User: The target is a putative integron gene cassette protein from an uncultured bacterium.

Target sequence: MISNVRRLTQAMASDSQIASVQRLQALFLKLHAIVSSEGGKNLVRNVSHILAILGEAEEDPALSAERVAEARGFYRSMSVVKGEFAEFHIWREDFNERLELNQPLEAIRESIWKEFESHV

Starting minibinder: NMSDEELDKLAKIYMKFRKENNLSFEEGFEKIKKEVKGISEYDFMRLRRLVLIKLGPEEAKKQ

Structure prediction before any mutation:
């Protein structure tokens, strides 16, 4: 039987991490929807891979920090290295529509970056 | 991170500077990287995306 102190300590330590993983999952699901409708197979594959890593983080709290760090590294690499993801945007012939549709995408990118920033 | 307003100003400067100096798409970004000390890799990619959004990939290559 695990002691009540150990259980309470583990629950308190994991609540903030669980909430962070869930926020990241929600953000990456929104990103997945955008790349599925506007991007290509490579973008969908990469975002799906990050979702799988985050799913592992949610399923096993003992590995959560390691999995979040793995997701962070992969996301940051895709975001700062010139390539398909870093240059991805929504194309429309109409200029105003193009600007407006990219605002939610850029907001999602920023939210993910900020959430990962809180994970040193 | 750069504010959206700062980034938009920089994108306009990039487009004007590139045209005035007849620089390629990539040469323009190399100049920005040298002139804007301390720009993060993240903000630099934000700038690159914003330029692509404003010009489009095909129009960017034509210049």
């Amino acid at each position: 039987m695990i002691s009540n102190v150990r259980r309470l300590t583990q629950a308190m330590a994991s609540d903030s991490q669980i909430a962070s993983v869930q926020r990241l999952q929600a953000l990456f699901l929104k990103l997945h929807a955008i790349v599925s409708s506007e991007g290509g197979k490579n973008l969908v594959r990469n975002v799906s891979h990050i979702l799988a890593i985050l799913g592992e983080a949610e399923e096993d709290p003992a590995l959560s920090a390691e999995r979040v760090a793995e997701a962070r590294g992969f996301y940051r690499s895709m975001s700062v290295v010139k390539g398909e993801f870093a240059e991805f945007h929504i194309w429309r012939e109409d200029f105003n529509e193009r600007l407006e549709l990219n605002q939610p995408l850029e907001a999602i990118r920023e939210s993910i970056w900020k959430e990962f920033e809180s994970h040193v | 991170n750069m504010s959206d307003e700062e980034l938009d100003k920089l994108a306009k400067i990039y487009m004007k500077f590139r045209k005035e100096n007849n620089l390629s798409f990539e040469e323009g970004f190399e100049k920005i990287k040298k002139e804007v000390k301390g720009i993060s890799e993240y903000d630099f990619m934000r700038l690159r995306r914003l330029v692509l959004i404003k010009l489009g990939p095909e129009e960017a290559k034509k210049q």

Expert: Every structure and effect on binding here comes from a prediction model, so each is presumably a fair guess but none is a measurement.

User: What do the binder substitutions R49K and P57H do?

Expert: They are predicted to be very harmful, leaving no reliable pose. Arg49 forms a salt bridge with the target's Glu106 and a hydrogen bond to its Ala86 backbone, while Pro57 rests on target Trp91. Lysine keeps the charge but may be unable to make both links.

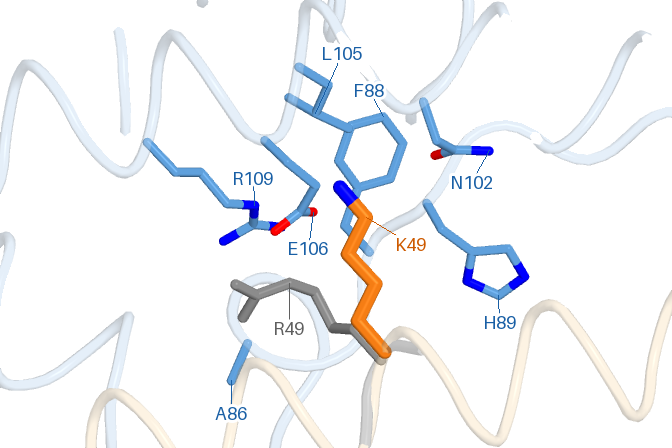
R49K overlaid on the starting pose near target Ala86 and Glu106, with the old side chain gray, the new one orange and target residues blue. Only one of the repeated predictions is pictured each time, with dashes for its possible hydrogen bonds; the text follows the consensus of the predictions, so the two can differ.

User: And R49M with L52V?

Expert: Again a large predicted loss, with no dependable placement. Methionine cannot reproduce Arg49's polar bonds, and valine has less reach than Leu52, which lies against target Glu87.

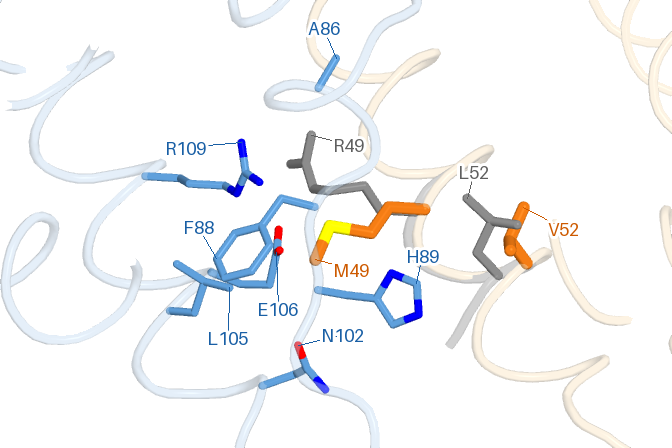
R49M and L52V overlaid on the starting pose, with target Ala86, His89 and Glu106.

User: How about E26P with R48H?

Expert: The modelled interaction gets much weaker. Two salt bridges disappear: Glu26 to target Lys82, and Arg48 to target Glu87. His48 still hydrogen-bonds to Glu87, but being mostly uncharged, it is probably a poor replacement.

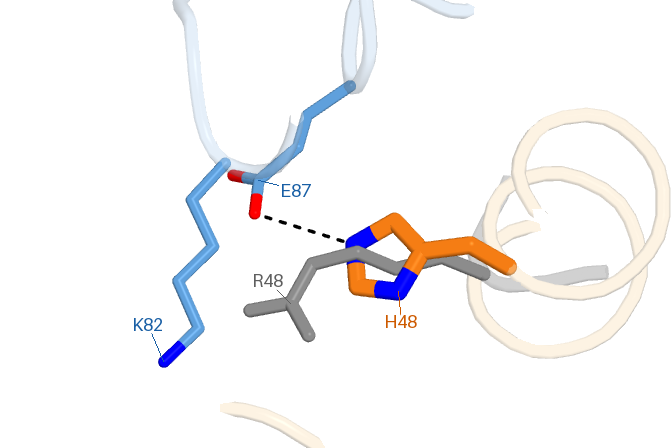
R48H beside target Lys82 and Glu87.

User: What about L52R with I53V?

Expert: This mutant is predicted to be harmless but no better, so the starting design remains the incumbent. Position 52 trades target Glu87 for His89. Val53 keeps isoleucine's contacts, including a backbone hydrogen bond to target Arg98, and adds Leu99.

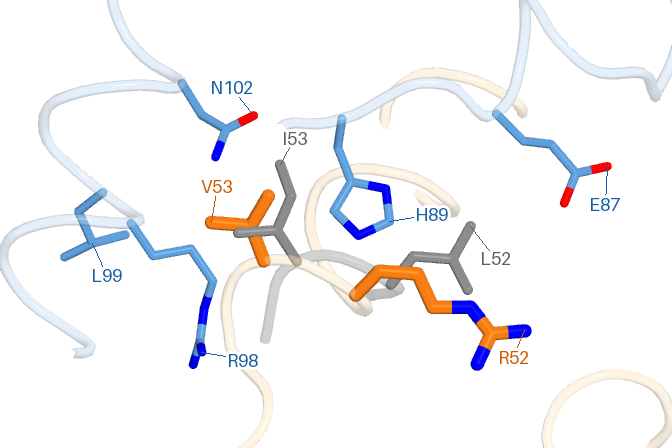
L52R and I53V among target Glu87, His89, Arg98 and Leu99.

User: And L52M with G56P?

Expert: A clear predicted gain, making this the incumbent. Met52 spans target Glu87 and His89, where leucine reached only Glu87, and binder Ala60 now meets target Trp91. Pro56 makes no lasting contact but may stiffen the loop after the third helix. Either substitution could be responsible.

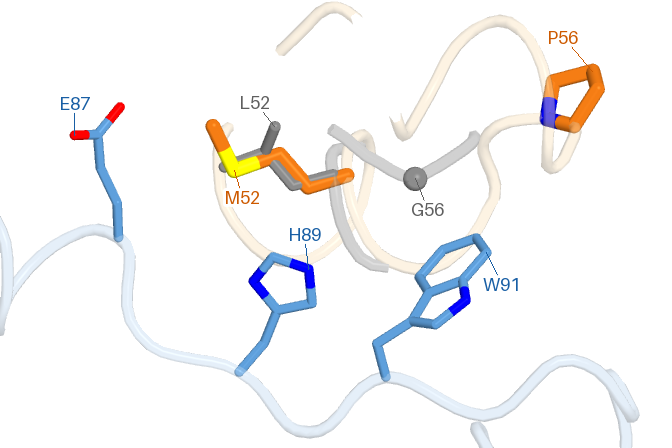
L52M and G56P with target Glu87, His89 and Trp91.

User: What happens with E41D and I53E?

Expert: They are expected to reduce affinity sharply, and the pose becomes uncertain. Glu41 lay against target Val80, and Ile53 against target His89, Arg98 and Asn102. Burying a carboxylate in isoleucine's place is plausibly costly.

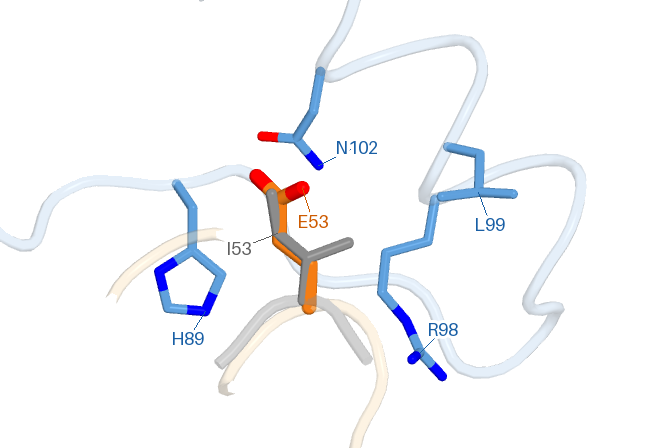
I53E overlaid on the incumbent's pose, near target His89, Arg98 and Asn102.

User: And N1S with M52K?

Expert: The modelled interaction is essentially unchanged, so neither is kept. Asn1 only grazed target Trp113, whereas Ser1 hydrogen-bonds to target Glu110. Lys52 keeps target His89 but leaves Glu87, so a gain and a loss may cancel.

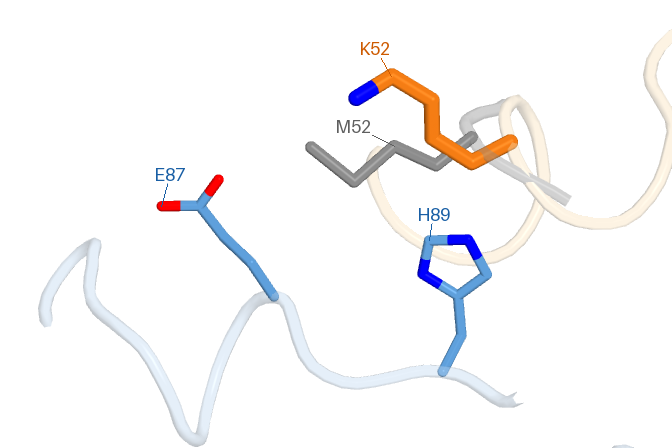
M52K beside target Glu87 and His89.

User: What does E26D with Y42E do?

Expert: It brings a large predicted loss. Asp26 retains the salt bridge to target Lys82, and position 42 still touches target Trp113, so the contacts alone don't explain it. Perhaps glutamate covers the tryptophan poorly compared with an aromatic ring, or repels target Glu110.

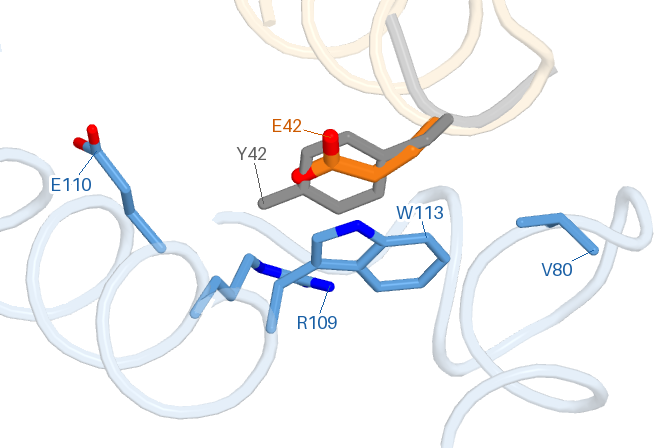
Y42E near target Glu110 and Trp113.

User: How does E41D with R48N fare?

Expert: It is predicted to be harmful. Asp41 still meets target Val80, but the short, neutral Asn48 hardly reaches target Glu87, and binder Met52 loses that residue too. The missing salt bridge is a likely cause.

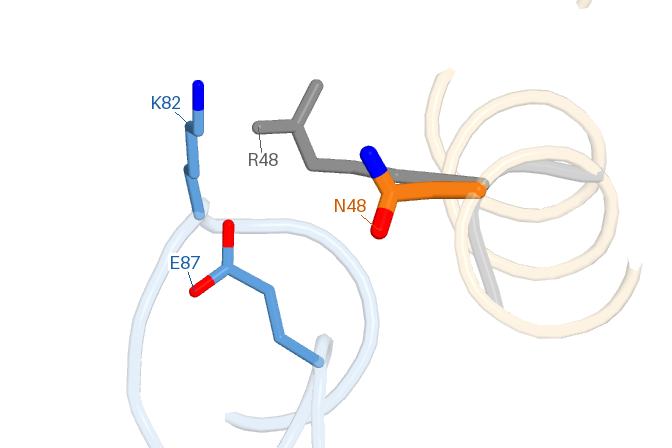
R48N with target Lys82 and Glu87.

User: And K9E with Q63N?

Expert: The modelled interaction gets weaker. Neither position has a persistent target contact before or after, so the interface offers no explanation.

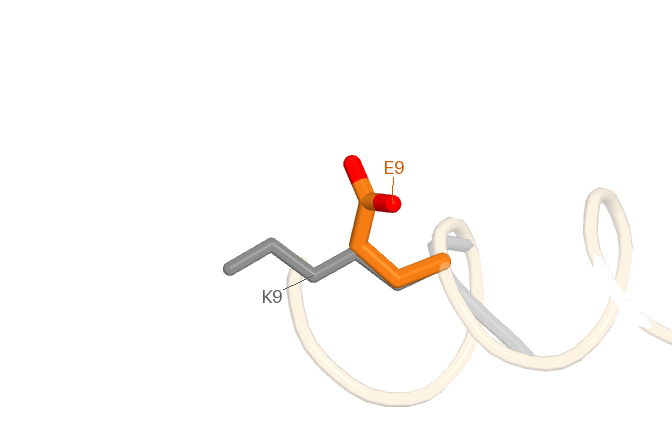
K9E, with no target residue close enough to show.

User: What about E26Q with R48H?

Expert: Affinity is expected to fall steeply. Glutamine has glutamate's size without its charge and lets go of target Lys82, while His48 touches target Glu87 with no salt bridge. As in the earlier His48 mutant, binder Glu41 and Met45 also slip off target Val80, suggesting that the charge pairs hold this end in place.

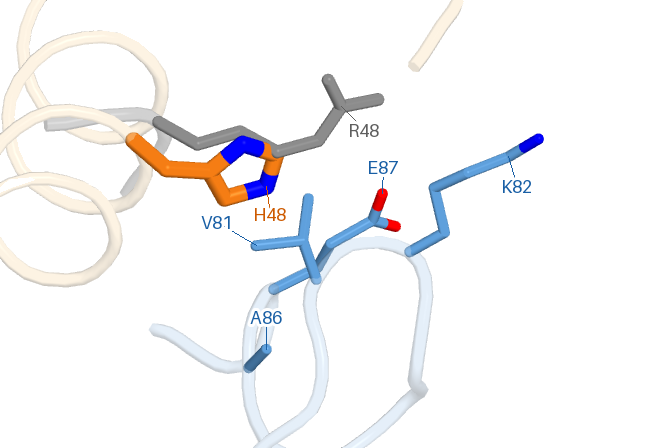
R48H near target Lys82, Ala86 and Glu87.

User: And I53W with A60F?

Expert: These are predicted to be very harmful. Trp53 keeps isoleucine's partners and adds target Leu99 and Glu106, but Phe60 loses alanine's contact with target Trp91. One or both rings may be too bulky to fit well.

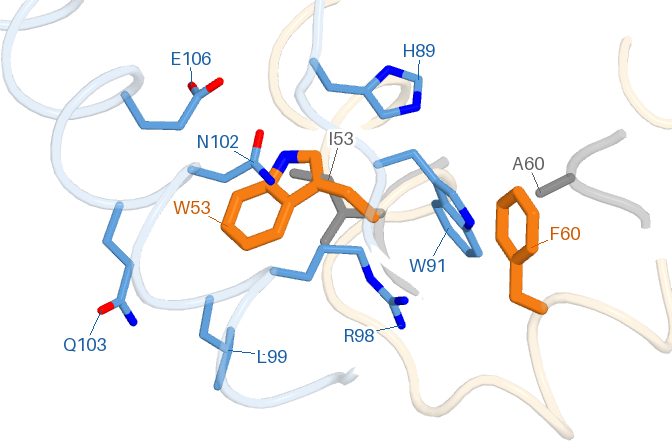
I53W and A60F with target His89, Trp91, Leu99 and Glu106.

User: What comes of R46E with P57V?

Expert: A large predicted loss, with no trustworthy pose. Arg46 had no regular target partner, but reversing its charge could hurt near an acidic surface. Valine also removes the proline ring that sat on target Trp91.

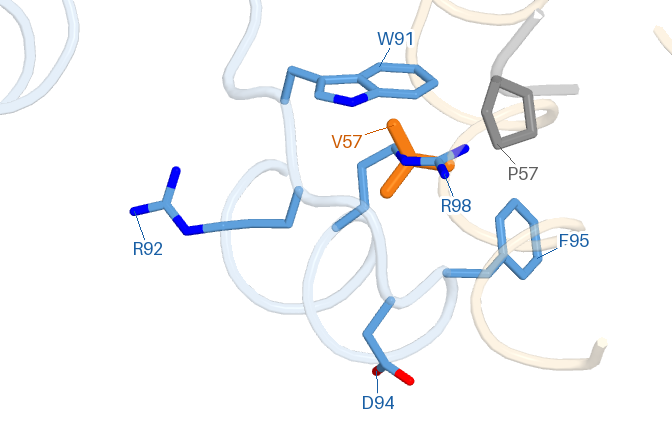
P57V overlaid on the incumbent's pose, near target Trp91 and Phe95.

User: How about Y42M with R48Q?

Expert: The modelled interaction gets far weaker, and the binder has no settled position. The mutant gives up both the aromatic ring against target Trp113 and the charge paired with target Glu87.

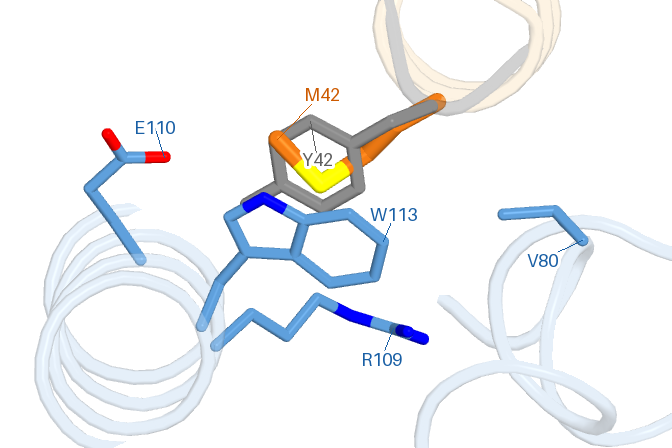
Y42M overlaid on the incumbent's pose, beside target Glu110 and Trp113.

User: And R48E with R49F?

Expert: They are expected to reduce affinity greatly, and no convincing pose emerges. Glu48 would face a like charge in target Glu87, and phenylalanine cannot make arginine's bonds to target Ala86 and Glu106.

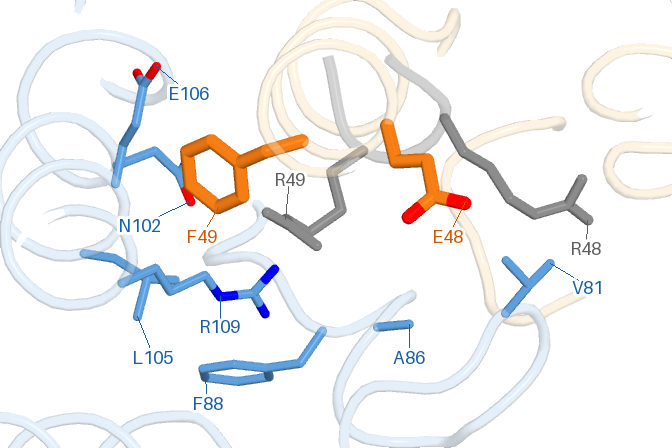
R48E and R49F with target Ala86, Glu106 and Arg109.

User: What about Y42F with R49M?

Expert: Predicted to be very harmful, again without a reliable pose. Phe42 keeps a ring to offer target Trp113, so suspicion falls on losing Arg49's polar bonds, although the tyrosine hydroxyl may matter too.

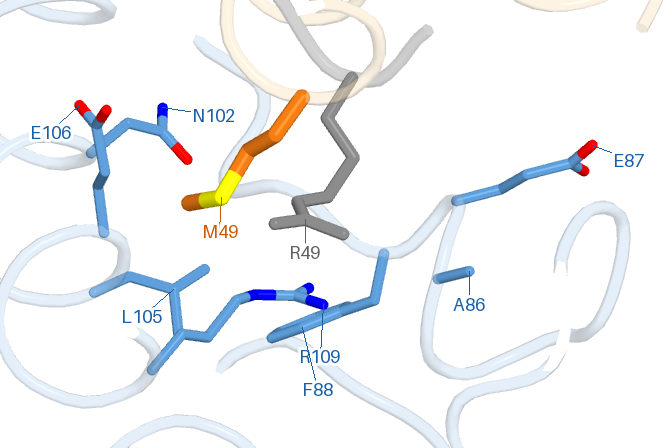
R49M near target Ala86, Glu87 and Glu106.

User: And E26R with E41D?

Expert: The predicted loss is large. Asp41 stays on target Val80, but Arg26 gives up the salt bridge to target Lys82, which would presumably repel it. Binder Met52 also loses target Glu87.

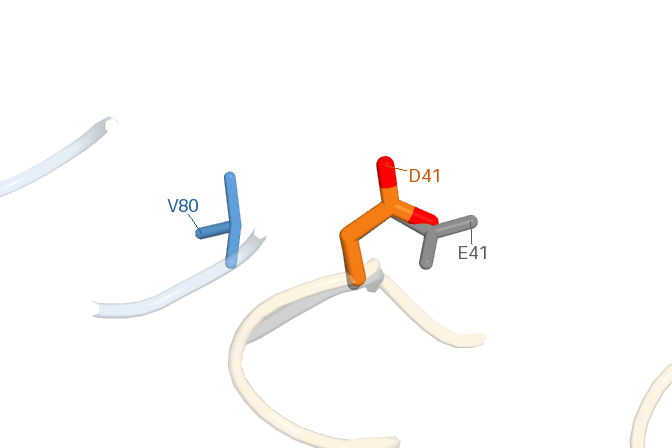
E41D beside target Val80.

User: What do N1S and K54Y do?

Expert: They are expected to enhance affinity, and this mutant becomes the incumbent. Lys54 only brushed target Phe95 and Arg98, whereas tyrosine lays its ring against the hydrophobic Phe95 and Leu99. Ser1 again hydrogen-bonds to target Glu110. Tyrosine looks the likelier contributor, since N1S brought no net gain alongside M52K, but neither is tested alone.

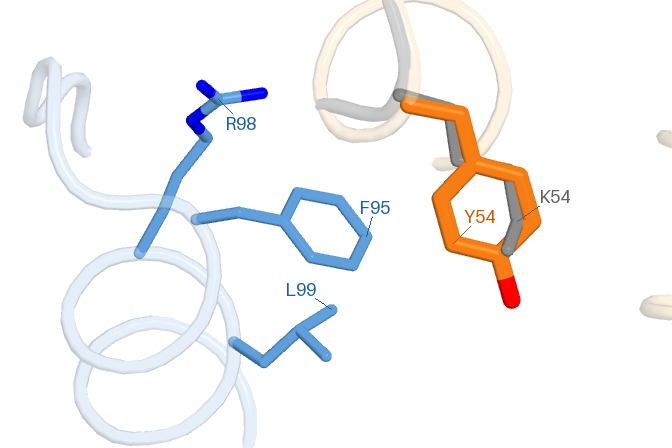
K54Y with target Phe95, Arg98 and Leu99.

User: And E5K with E27Q?

Expert: They are predicted to be harmless, with no gain, so the incumbent stays. Both positions remain without a lasting target contact.

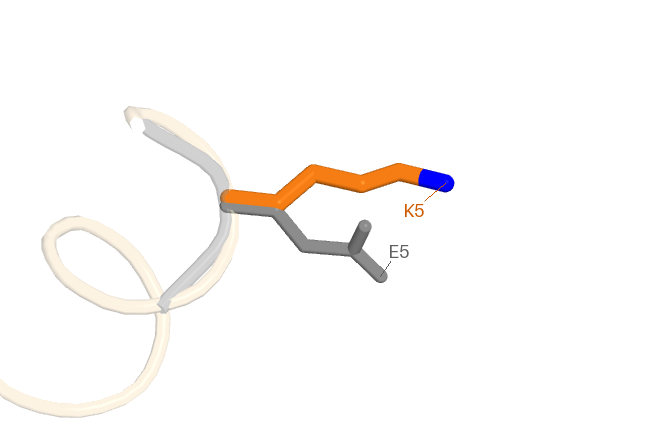
E5K, with no target residue within drawing range.

User: Which design is best overall, and what does this target want?

Expert: The best carries N1S, L52M, K54Y and G56P. It is predicted to bind far better than the start, with a confidently modelled interface.

Final sequence: SMSDEELDKLAKIYMKFRKENNLSFEEGFEKIKKEVKGISEYDFMRLRRLVMIYLPPEEAKKQ

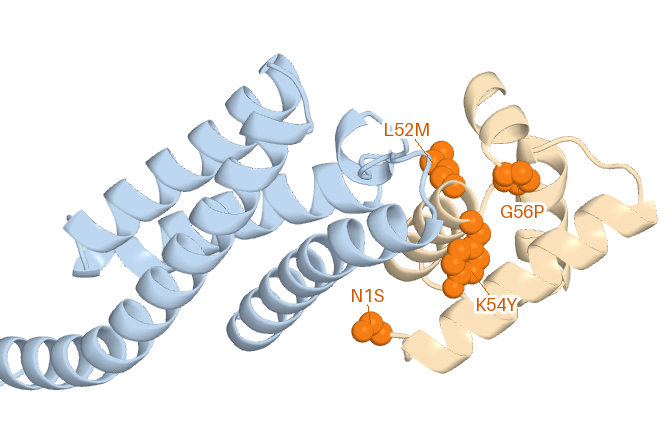
The final complex, with the target pale blue, the binder pale orange and the substituted side chains as orange spheres.

The predictions favor a charged core: binder Arg49 linking target Ala86 and Glu106, Arg48 paired with target Glu87, and an acidic residue at 26 facing target Lys82. Every mutant that replaces either arginine fares worse, though always with a second substitution present.

Around that core, they favor well-fitted packing. Binder Glu41 and Met45 cover target Val80, and Tyr42 lies on target Trp113 while joining Ser1 in hydrogen-bonding to target Glu110. Position 52 suits a long, flexible side chain such as methionine across target Glu87 and His89, and 53 a branched aliphatic one beside target Arg98 and Asn102. An aromatic at 54 suits target Phe95 and Leu99, while compact Pro57 and Ala60, following the loop's Pro56, sit against target Trp91.

The predictions argue against breaking the salt bridges, putting glutamate at 42 or 53, replacing Pro57, or adding large rings at 53 and 60 together.